Tuning an antibody Fv against a bacterial acyl-CoA protein

This site posed the problem of satisfying charged and greasy groups side by side. The target, a protein annotated as acyl-CoA from an unclassified Bacteroidota bacterium, presented basic K61, K66 and R104 and acidic E68, D106 and E111 alongside nonpolar V34, I36, V101, P102 and M107. Covering such a surface strips water from charges, which then need new partners. All structures and binding outcomes here were computed, and none came from an assay.

Target sequence: MLNDRQILFGGNILKWMDEVAYITATRLLKQGVVTISVGNINFIKPFGLGDIIELIGNVTKIGSVKVEVSVMAYRESTETGLKEKAACAKFCFAAVDELNVPKRIDMNKIESQ

Starting Fv: VH: EVQLVESGGGLVQPGGSLRLSCAASGFDFKNDEMHWVRQAPGKGLEWVASIIPKFGRASYADSVKGRFTISADTSKNTAYLQMNSLRAEDTAVYYCAREDFFGMSYWGQGTLVTVSS VL: DIQMTQSPSSLSASVGDRVTITCRASQSIGNELAWYQQKPGKAPKLLIYSASSLQSGVPSRFSGSRSGTDFTLTISSLQPEDFATYYCQQLFAYPLTFGQGTKVEIK

Predicted structure:
């Protein structure tokens, strides 16, 4: 029952992708954020135990109230050394104040980059 | 197809109350910011209030603070504007608008509110 | 509050003319400015977002630009259907203020 290939649950990968998206959004905005939605979820290849997982977040849309981050998950097989696209998803975040109340994005903080 | 339909406008006396509705269809209502924008006869556009339905966070123009309340019912895909203590200067066409990543991309056709003795 | 000073308040032009409308913000708003067209009896229509990006379905004769806190809407060759009032709006901070509007009339 438990001695063959184990596949990482999609929920665990999505949680890690959400964390990468959160960091990506926070670094760009230099403001607190909260997740509004997750979409365009695609699990392309399974992740096995011992695989190296690389998660890359990219900002794809910036609006006045929300930002969209696309996260790509790559699998590097320890057996073959190949790095392949294995999952992707899009995450939308709103900016929040110190009390975690949604606010409009302060674009002046983004332009200093 | 995104559609916004306002209703509830009409004639009301000063000091009276009125509730406007904005029925939304064709998008996921709870994730986008919804706005009320008004236009007095022969005048320009004035932003009135906004809400993000998922969070219930509302913002108001100073001219309506304490008198108007914006709300949303995500189960009905409908935003509301409760207008109390109405004044003659509140006479306007009231538009509901949806803000996406780009701006206020979708507008209803408006509902007329007339505040007159 | 952020003031949006729009000019001119009205203008007359002939079909084919280049029309320029300006809007100045009282403080930095980045690119968070939109331009709208409104015809009599109709709701406003979004033309330009993020200062310079053309909304889908809007003719390419419309363009927007930014220099600091100064924003410009340009109609490169005025058409009969462009006869309308134009508004700028800042989307940076509440209250989400509009300019006073510019009425474009045909000569």
């Amino acid at each position: 029952m438990l001695n063959d290939r184990q596949i990482l649950f999609g929920g665990n990968i999505l949680k890690w992708m959400d964390e990468v998206a959160y960091i990506t959004a926070t670094r760009l905005l230099k403001q607190g954020v909260v997740t509004i939605s997750v979409g365009n979820i695609n699990f392309i290849k399974p992740f096995g135990l011992g695989d190296i997982i690389e998660l890359i977040g990219n900002v794809t849309k910036i609006g006045s109230v929300k930002v969209e981050v696309s996260v790509m998950a790559y699998r590097e097989s320890t057996e073959t050394g190949l790095k392949e696209k294995a999952a992707c998803a899009k995450f939308c975040f709103a900016a929040v104040d110190e009390l975690n109340v949604p606010k409009r994005i302060d674009m002046n903080k983004i332009e200093s980059q | 197809e995104v559609q916004l339909v306002e209703s509830g406008g009409g004639l009301v006396q000063p000091g009276g109350s009125l509730r406007l509705s904005c029925a939304a269809s064709g998008f996921d209502f709870k994730n986008d910011e919804m706005h009320w924008v008004r236009q007095a006869p022969g005048k320009g556009l004035e932003w009135v209030a906004s809400i993000i339905p998922k969070f219930g966070r509302a913002s108001y123009a100073d001219s309506v603070k304490g008198r108007f309340t914006i709300s949303a019912d995500t189960s009905k895909n409908t935003a509301y504007l409760q207008m109390n203590s109405l004044r003659a200067e509140d006479t306007a066409v009231y538009y509901c608008a949806r803000e996406d990543f780009f701006g206020m991309s979708y507008w209803g056709q408006g509902t007329l509110v007339t505040v007159s003795s | 509050d952020i003031q949006m000073t729009q000019s001119p308040s009205s203008l007359s032009a002939s079909v084919g003319d280049r029309v320029t409308i300006t809007c100045r913000a009282s403080q930095s708003i980045g690119n968070e400015l939109a331009w709208y067209q409104q015809k009599p009896g109709k709701a406003p229509k979004l033309l330009i977002y993020s200062a310079s990006s053309l909304q889908s379905g809007v003719p390419s004769r419309f363009s927007g630009s930014r220099s600091g806190t100064d924003f410009t809407l340009t109609i490169s060759s005025l058409q009969p259907e462009d006869f309308a009032t134009y508004y700028c709006q800042q989307l940076f901070a509440y209250p989400l203020t509009f300019g006073q509007g510019t009425k474009v009339e045909i000569k």

H: and L: mark the antibody's heavy and light chains, each numbered sequentially, and residues without a prefix belong to the target. Each variant was compared with the parent sequence, meaning the best design up to that point.

H:E33N replaced a CDR-H1 glutamate that formed a salt bridge with R104. Predicted affinity came out far behind the parent's. No reliable pose emerged, but a shorter, neutral amide would plausibly be a poor partner for the arginine.

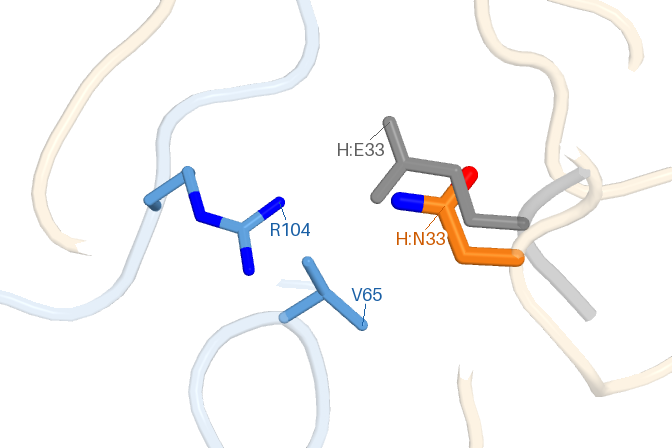
H:E33N near V65 and R104, with the old side chain gray, the new one orange and target residues blue. The close-ups each come from a single predicted structure, whose polar contacts are dashed; the discussion ignores those that don't recur across predictions.

H:R57T changed a CDR-H2 arginine that lay against V101 and hydrogen-bonded to the P102 backbone. Modelled binding moved sharply downward. The complex could not be placed with confidence, and threonine was probably too short to reach that loop.

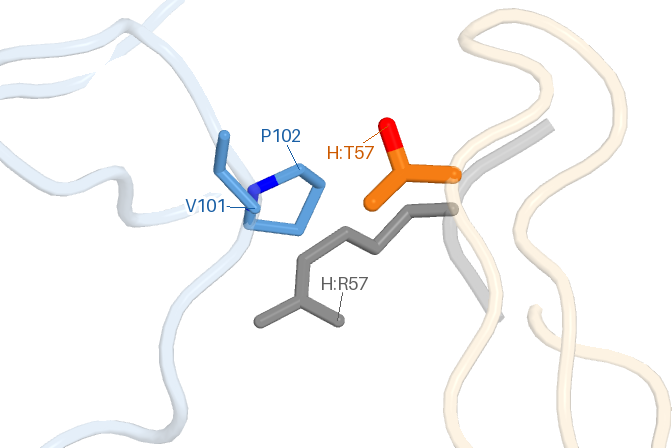
H:R57T beside V101 and P102.

H:N31V altered a CDR-H1 asparagine resting on I36. The predicted effect was weaker binding, with no dependable pose. Valine might seem a natural neighbor for isoleucine, so the original contact did not explain the loss.

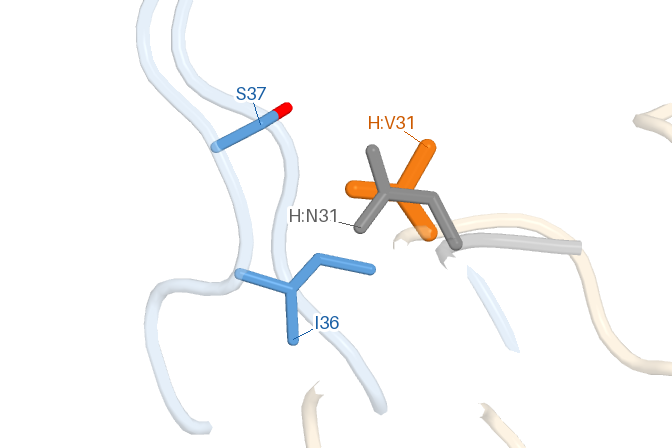
H:N31V with I36 and S37.

H:D32T removed the CDR-H1 aspartate paired with K66. The predicted complex weakened greatly and had no well-defined arrangement. A hydroxyl presumably could not replace a negative charge beside the lysine.

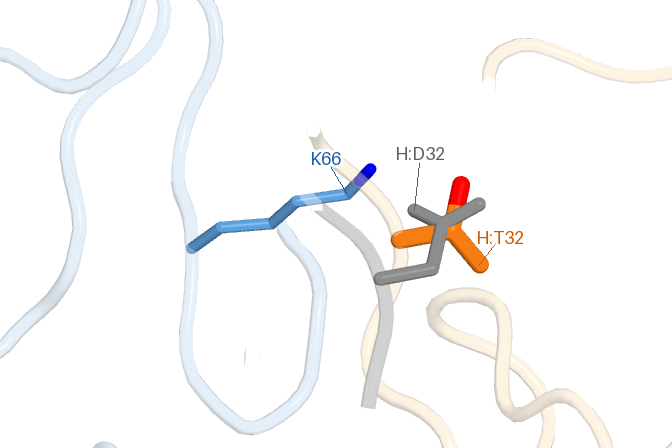
H:D32T next to K66.

L:L96Y enlarged a CDR-L3 leucine that sat against R104. This variant was predicted to bind far less tightly than the parent. Without a trustworthy pose, crowding of the arginine by the ring was only a reasonable guess.

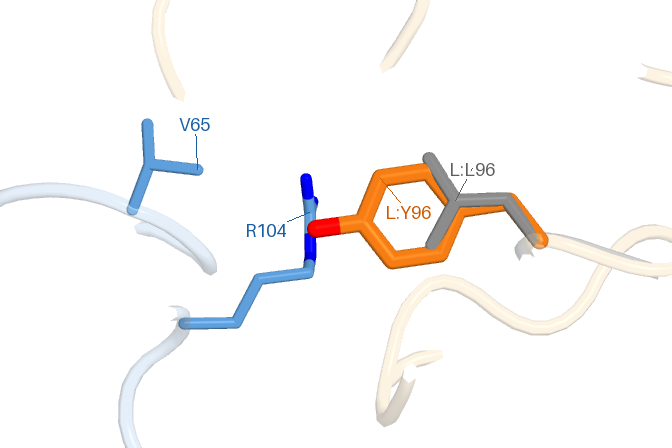
L:L96Y laid onto the parent's pose, with V65 and R104.

H:I52V/H:F55L/L:F92Y changed an isoleucine that grazed P102, a phenylalanine covering V34 and P102, and another lying on D106 and N108. Together they reduced predicted binding. H:V52 met P102, H:L55 retained both neighbors, and hydrogen bonds formed from L:Y92 to D106 and from L:Y94 to R104. However, the H:R57 bond to P102 and the salt bridge from L:R66 to E111 disappeared. Smaller CDR-H2 side chains may have let the interface shift.

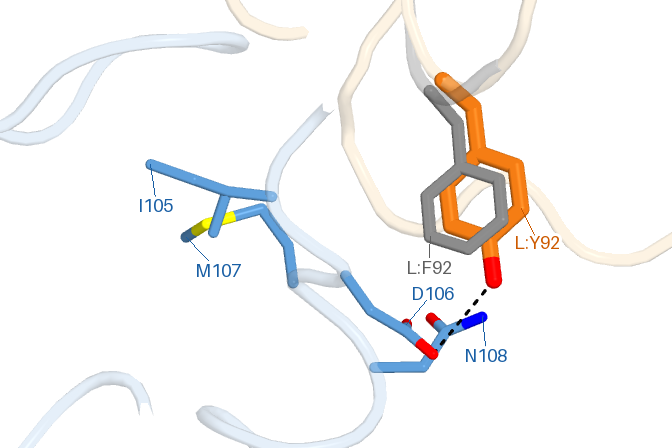
The L:F92Y mutation with I105, D106, M107 and N108.

H:R57N/H:E99L/L:L91V/L:F92S altered the arginine on V101 and P102, a CDR-H3 glutamate paired with R104, a leucine whose backbone bonded to R104, and the ring on D106 and N108. Computed affinity fell far behind, leaving no credible pose. Lost charge pairing and lost packing were both plausible causes.

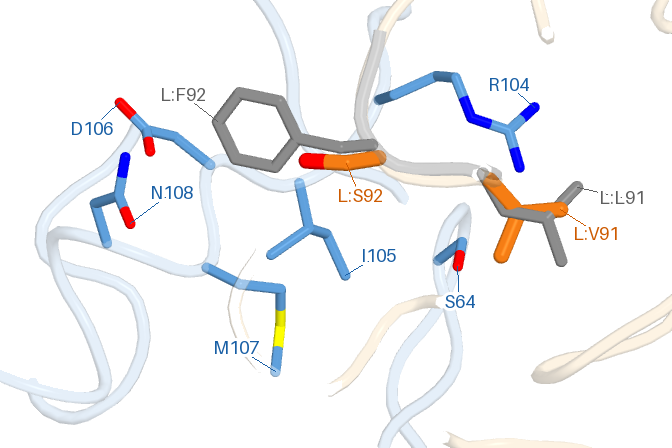
L:F92S/L:L91V laid onto the parent's pose, with S64 and R104 through N108.

L:S28H replaced a CDR-L1 serine hydrogen-bonded to N108. Per the model, binding moved downward. Histidine kept a bond to N108, but L:F92 lost contact with D106, suggesting that the larger residue disturbed nearby packing.

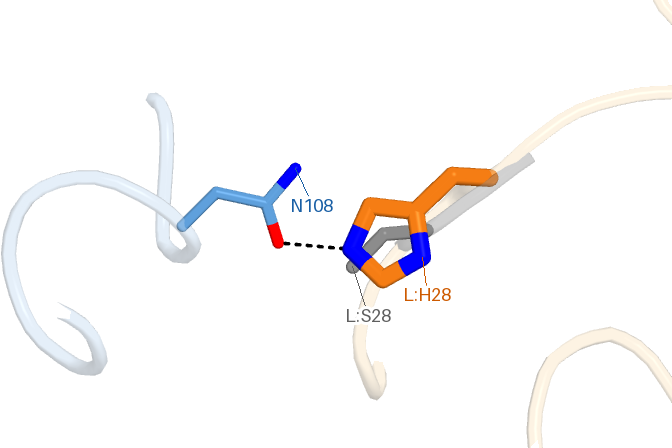
L:S28H beside N108.

H:E33L/H:F101N/L:E32P/L:A93G changed a salt-bridge partner of R104, the CDR-H3 ring on K61, K66, V67 and E68, a glutamate bonded to S64 and touching M107, and an alanine brushing R104. Predicted binding was about unchanged. H:L33 settled on V65, H:N101 skimmed K61 through S64, L:P32 stayed on M107 and L:G93 had no lasting contact. The L:S28 bond to N108 and L:F92 packing on D106 went, while H:R57 paired with D97 and H:E99 bonded to S64. These new contacts may have offset the losses, so H:E33 was evidently replaceable in some settings. The parent was retained.

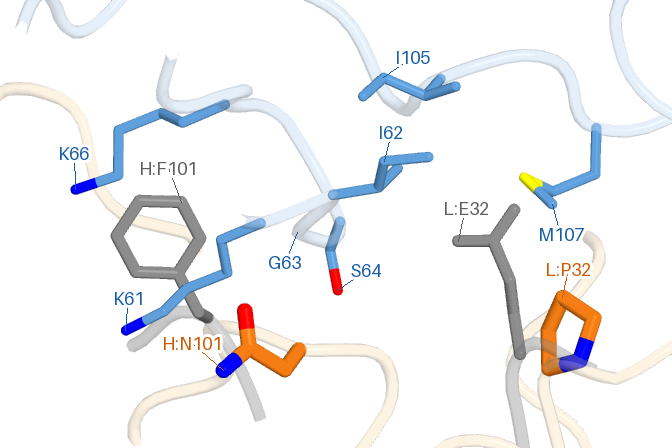
H:F101N/L:E32P with K61 through S64, K66, I105 and M107.

L:A93V enlarged that CDR-L3 alanine at the edge of R104. The expected effect was much weaker binding, and the pose was uncertain. So slight a contact explained little, though a branched side chain might have strained the loop.

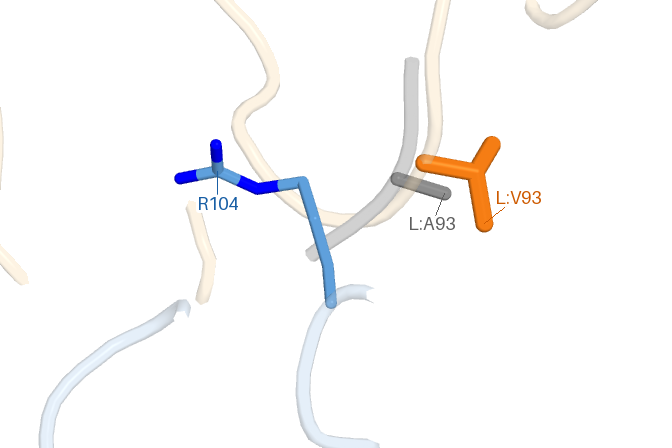
L:A93V near R104.

H:D32N exchanged the aspartate paired with K66 for its amide. The modelled complex weakened severely, with no convincing pose. Since asparagine nearly preserves the shape, this result and H:D32T both pointed to the charge.

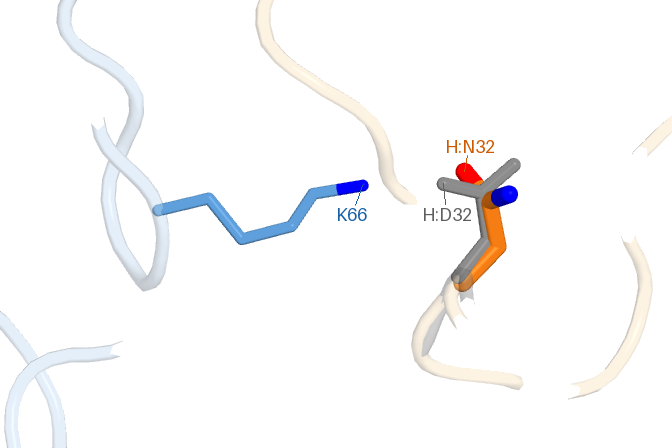
H:D32N next to K66.

L:F92Y, now alone, added a hydroxyl to the ring on D106 and N108. This variant was predicted to bind more tightly and became the parent sequence. Tyrosine packed on D106 and hydrogen-bonded to it, while H:F55 gained contact with I36. The hydroxyl probably suited this polar edge, and the earlier triple variant's loss likely involved its heavy-chain mutations.

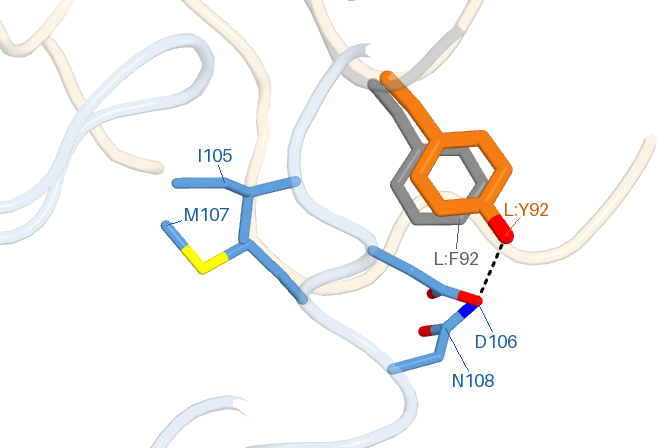
L:F92Y with I105, D106, M107 and N108.

H:I52F replaced a CDR-H2 isoleucine that had no persistent target contact in this parent. It improved predicted binding and was carried forward. The ring lay on A94 and P102, H:F55 also reached A94, and the H:N31 backbone bonded to K66, although L:E32 lost a bond to the M107 backbone. Phenylalanine apparently filled nonpolar space that the smaller side chains left open.

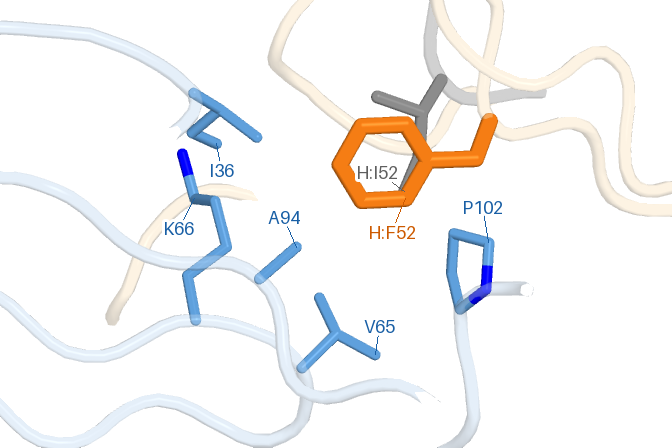
H:I52F among I36, V65, K66, A94 and P102.

L:Y92I removed the tyrosine that by now packed on and hydrogen-bonded to both D106 and N108. Computed affinity came out about even, and tyrosine stayed. Isoleucine only brushed R104, I105, M107 and N108. The contacts did not explain the tie, which suggested that those hydrogen bonds were dispensable in this background.

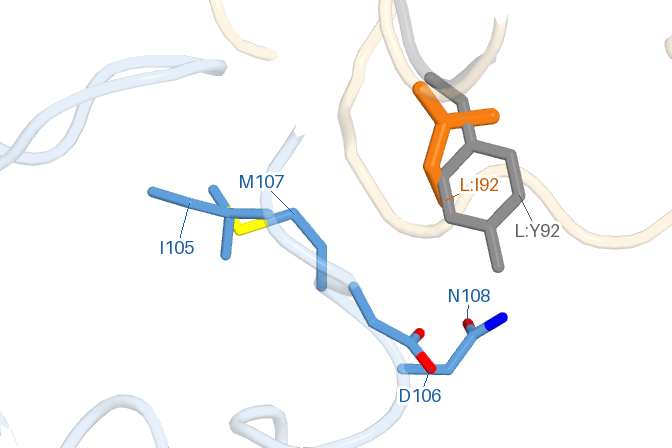
L:Y92I with I105, D106, M107 and N108.

H:F101L/L:S28N/L:L91R/L:Y94S changed the ring spanning K61, K66, V67, E68 and C92, the serine bonded to N108, and two residues bonded to R104, L:L91 through its backbone. Modelled binding dropped steeply, and no pose was reliable. Adding positive charge near R104 while removing aromatic surface may have hurt, but no single mutation could be blamed.

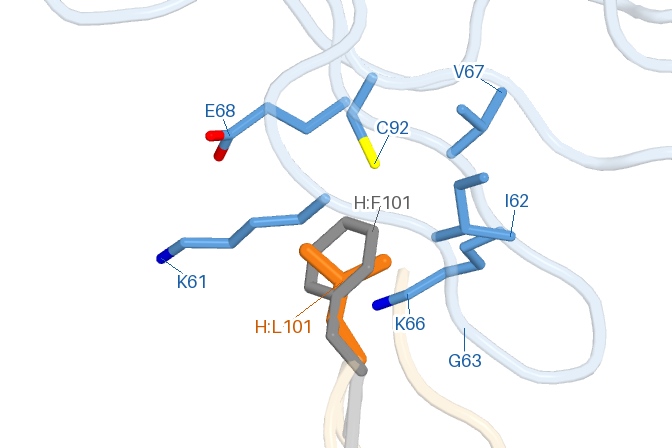
H:F101L with K61, I62, G63, K66, V67, E68 and C92.

H:M34I/H:R57K/H:F102Y changed the arginine on V101 and P102, plus two residues without stable target contacts. The predicted effect was stronger binding, and this became the parent sequence. H:K57 lay along V101 and P102 without the backbone hydrogen bond, H:Y102 grazed K61, and H:I34 remained out of contact. Credit could not be divided, but lysine's tolerance, unlike threonine's, suggested that position 57 suited a long, basic side chain.

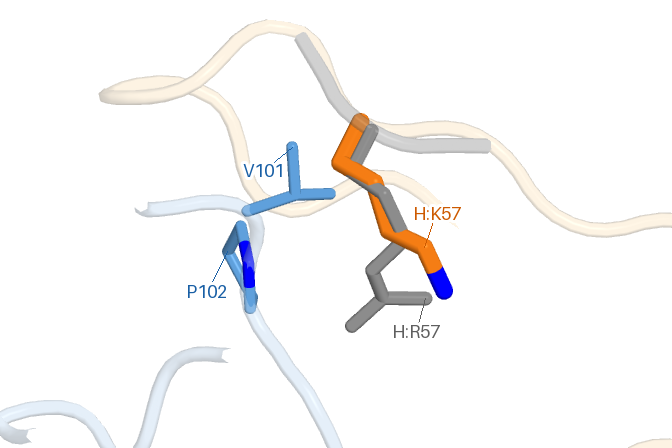
H:R57K beside V101 and P102.

H:K54R/H:M104F/L:G30F/L:A93S changed a lysine that touched I36 and bonded to its backbone, a methionine without steady target contact, a CDR-L1 glycine whose backbone bonded to N108, and the alanine near R104. The predicted complex strengthened, and all were kept. L:F30 spread over M107, N108 and E111, while the other substituted positions behaved much as before. L:Y92 gained M107 but lost its D106 bond, L:S28 lost its N108 bond, and L:E32 stopped packing on S64. Covering the target helix was a plausible source of the gain, though no variant isolated it.

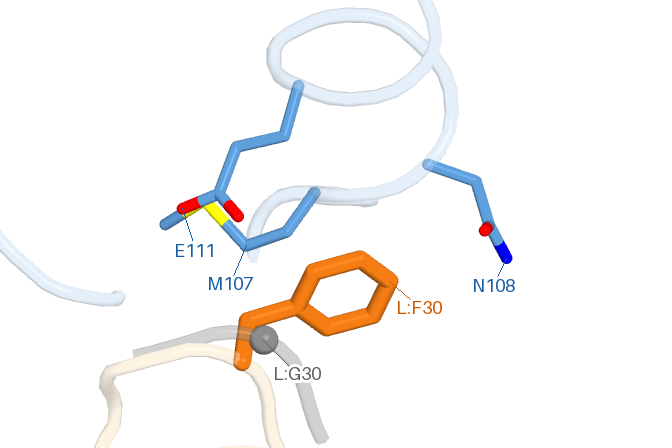
L:G30F with M107, N108 and E111.

L:L96I swapped the leucine against R104 for its isomer. This variant was expected to bind about as tightly as the parent, which was retained. Isoleucine kept the contact, consistent with room for a medium aliphatic group where tyrosine had fared badly.

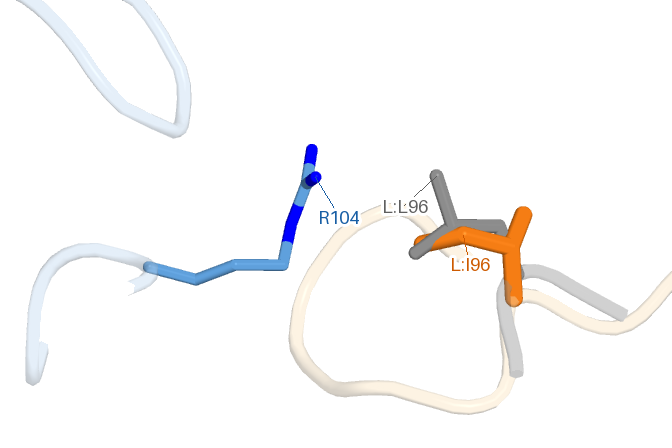
L:L96I beside R104.

The best design overall carried H:M34I/H:I52F/H:K54R/H:R57K/H:F102Y/H:M104F and L:G30F/L:F92Y/L:A93S. It was predicted to bind far better than the starting Fv, with a confidently modelled interface.

Final Fv: VH: EVQLVESGGGLVQPGGSLRLSCAASGFDFKNDEIHWVRQAPGKGLEWVASIFPRFGKASYADSVKGRFTISADTSKNTAYLQMNSLRAEDTAVYYCAREDFYGFSYWGQGTLVTVSS VL: DIQMTQSPSSLSASVGDRVTITCRASQSIFNELAWYQQKPGKAPKLLIYSASSLQSGVPSRFSGSRSGTDFTLTISSLQPEDFATYYCQQLYSYPLTFGQGTKVEIK

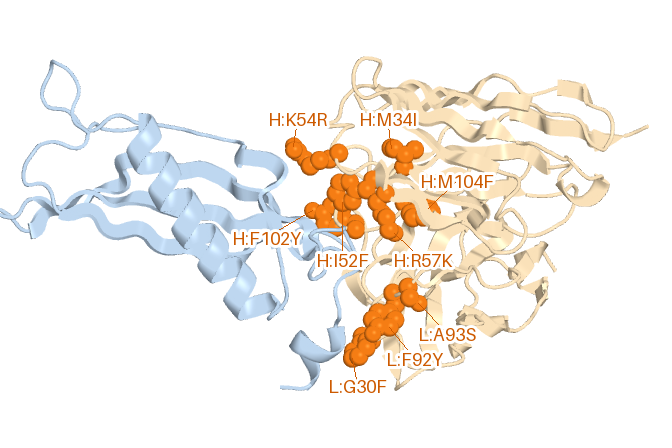
The final complex, with the target pale blue, the binder pale orange and side chains differing from the start as orange spheres.

The predictions favored acidic partners for the target's basic residues: H:D32 for K66, and H:E33 and H:E99 for R104, which was also held by L:Y94, the L:L91 backbone and an aliphatic residue at L:96. They favored aromatic rings at H:52 and H:55 over the patch formed by V34, I36, A94 and P102, with H:N31 and a long basic residue at H:54 meeting I36, and another at H:57 along V101. The best design also kept H:F101 across the strands bearing K61 and E68, L:E32 bonded to S64, and rings at L:30 and L:92 on M107, although position 92 had tolerated isoleucine.

The predictions argued against neutralizing H:D32, removing the H:E33 charge without other changes, or shortening H:57. They also disfavored valine at H:31 or L:93, histidine at L:28 and tyrosine at L:96. Added bulk was favored where it could cover open target surface, while the residues around R104 were best kept close to their original size.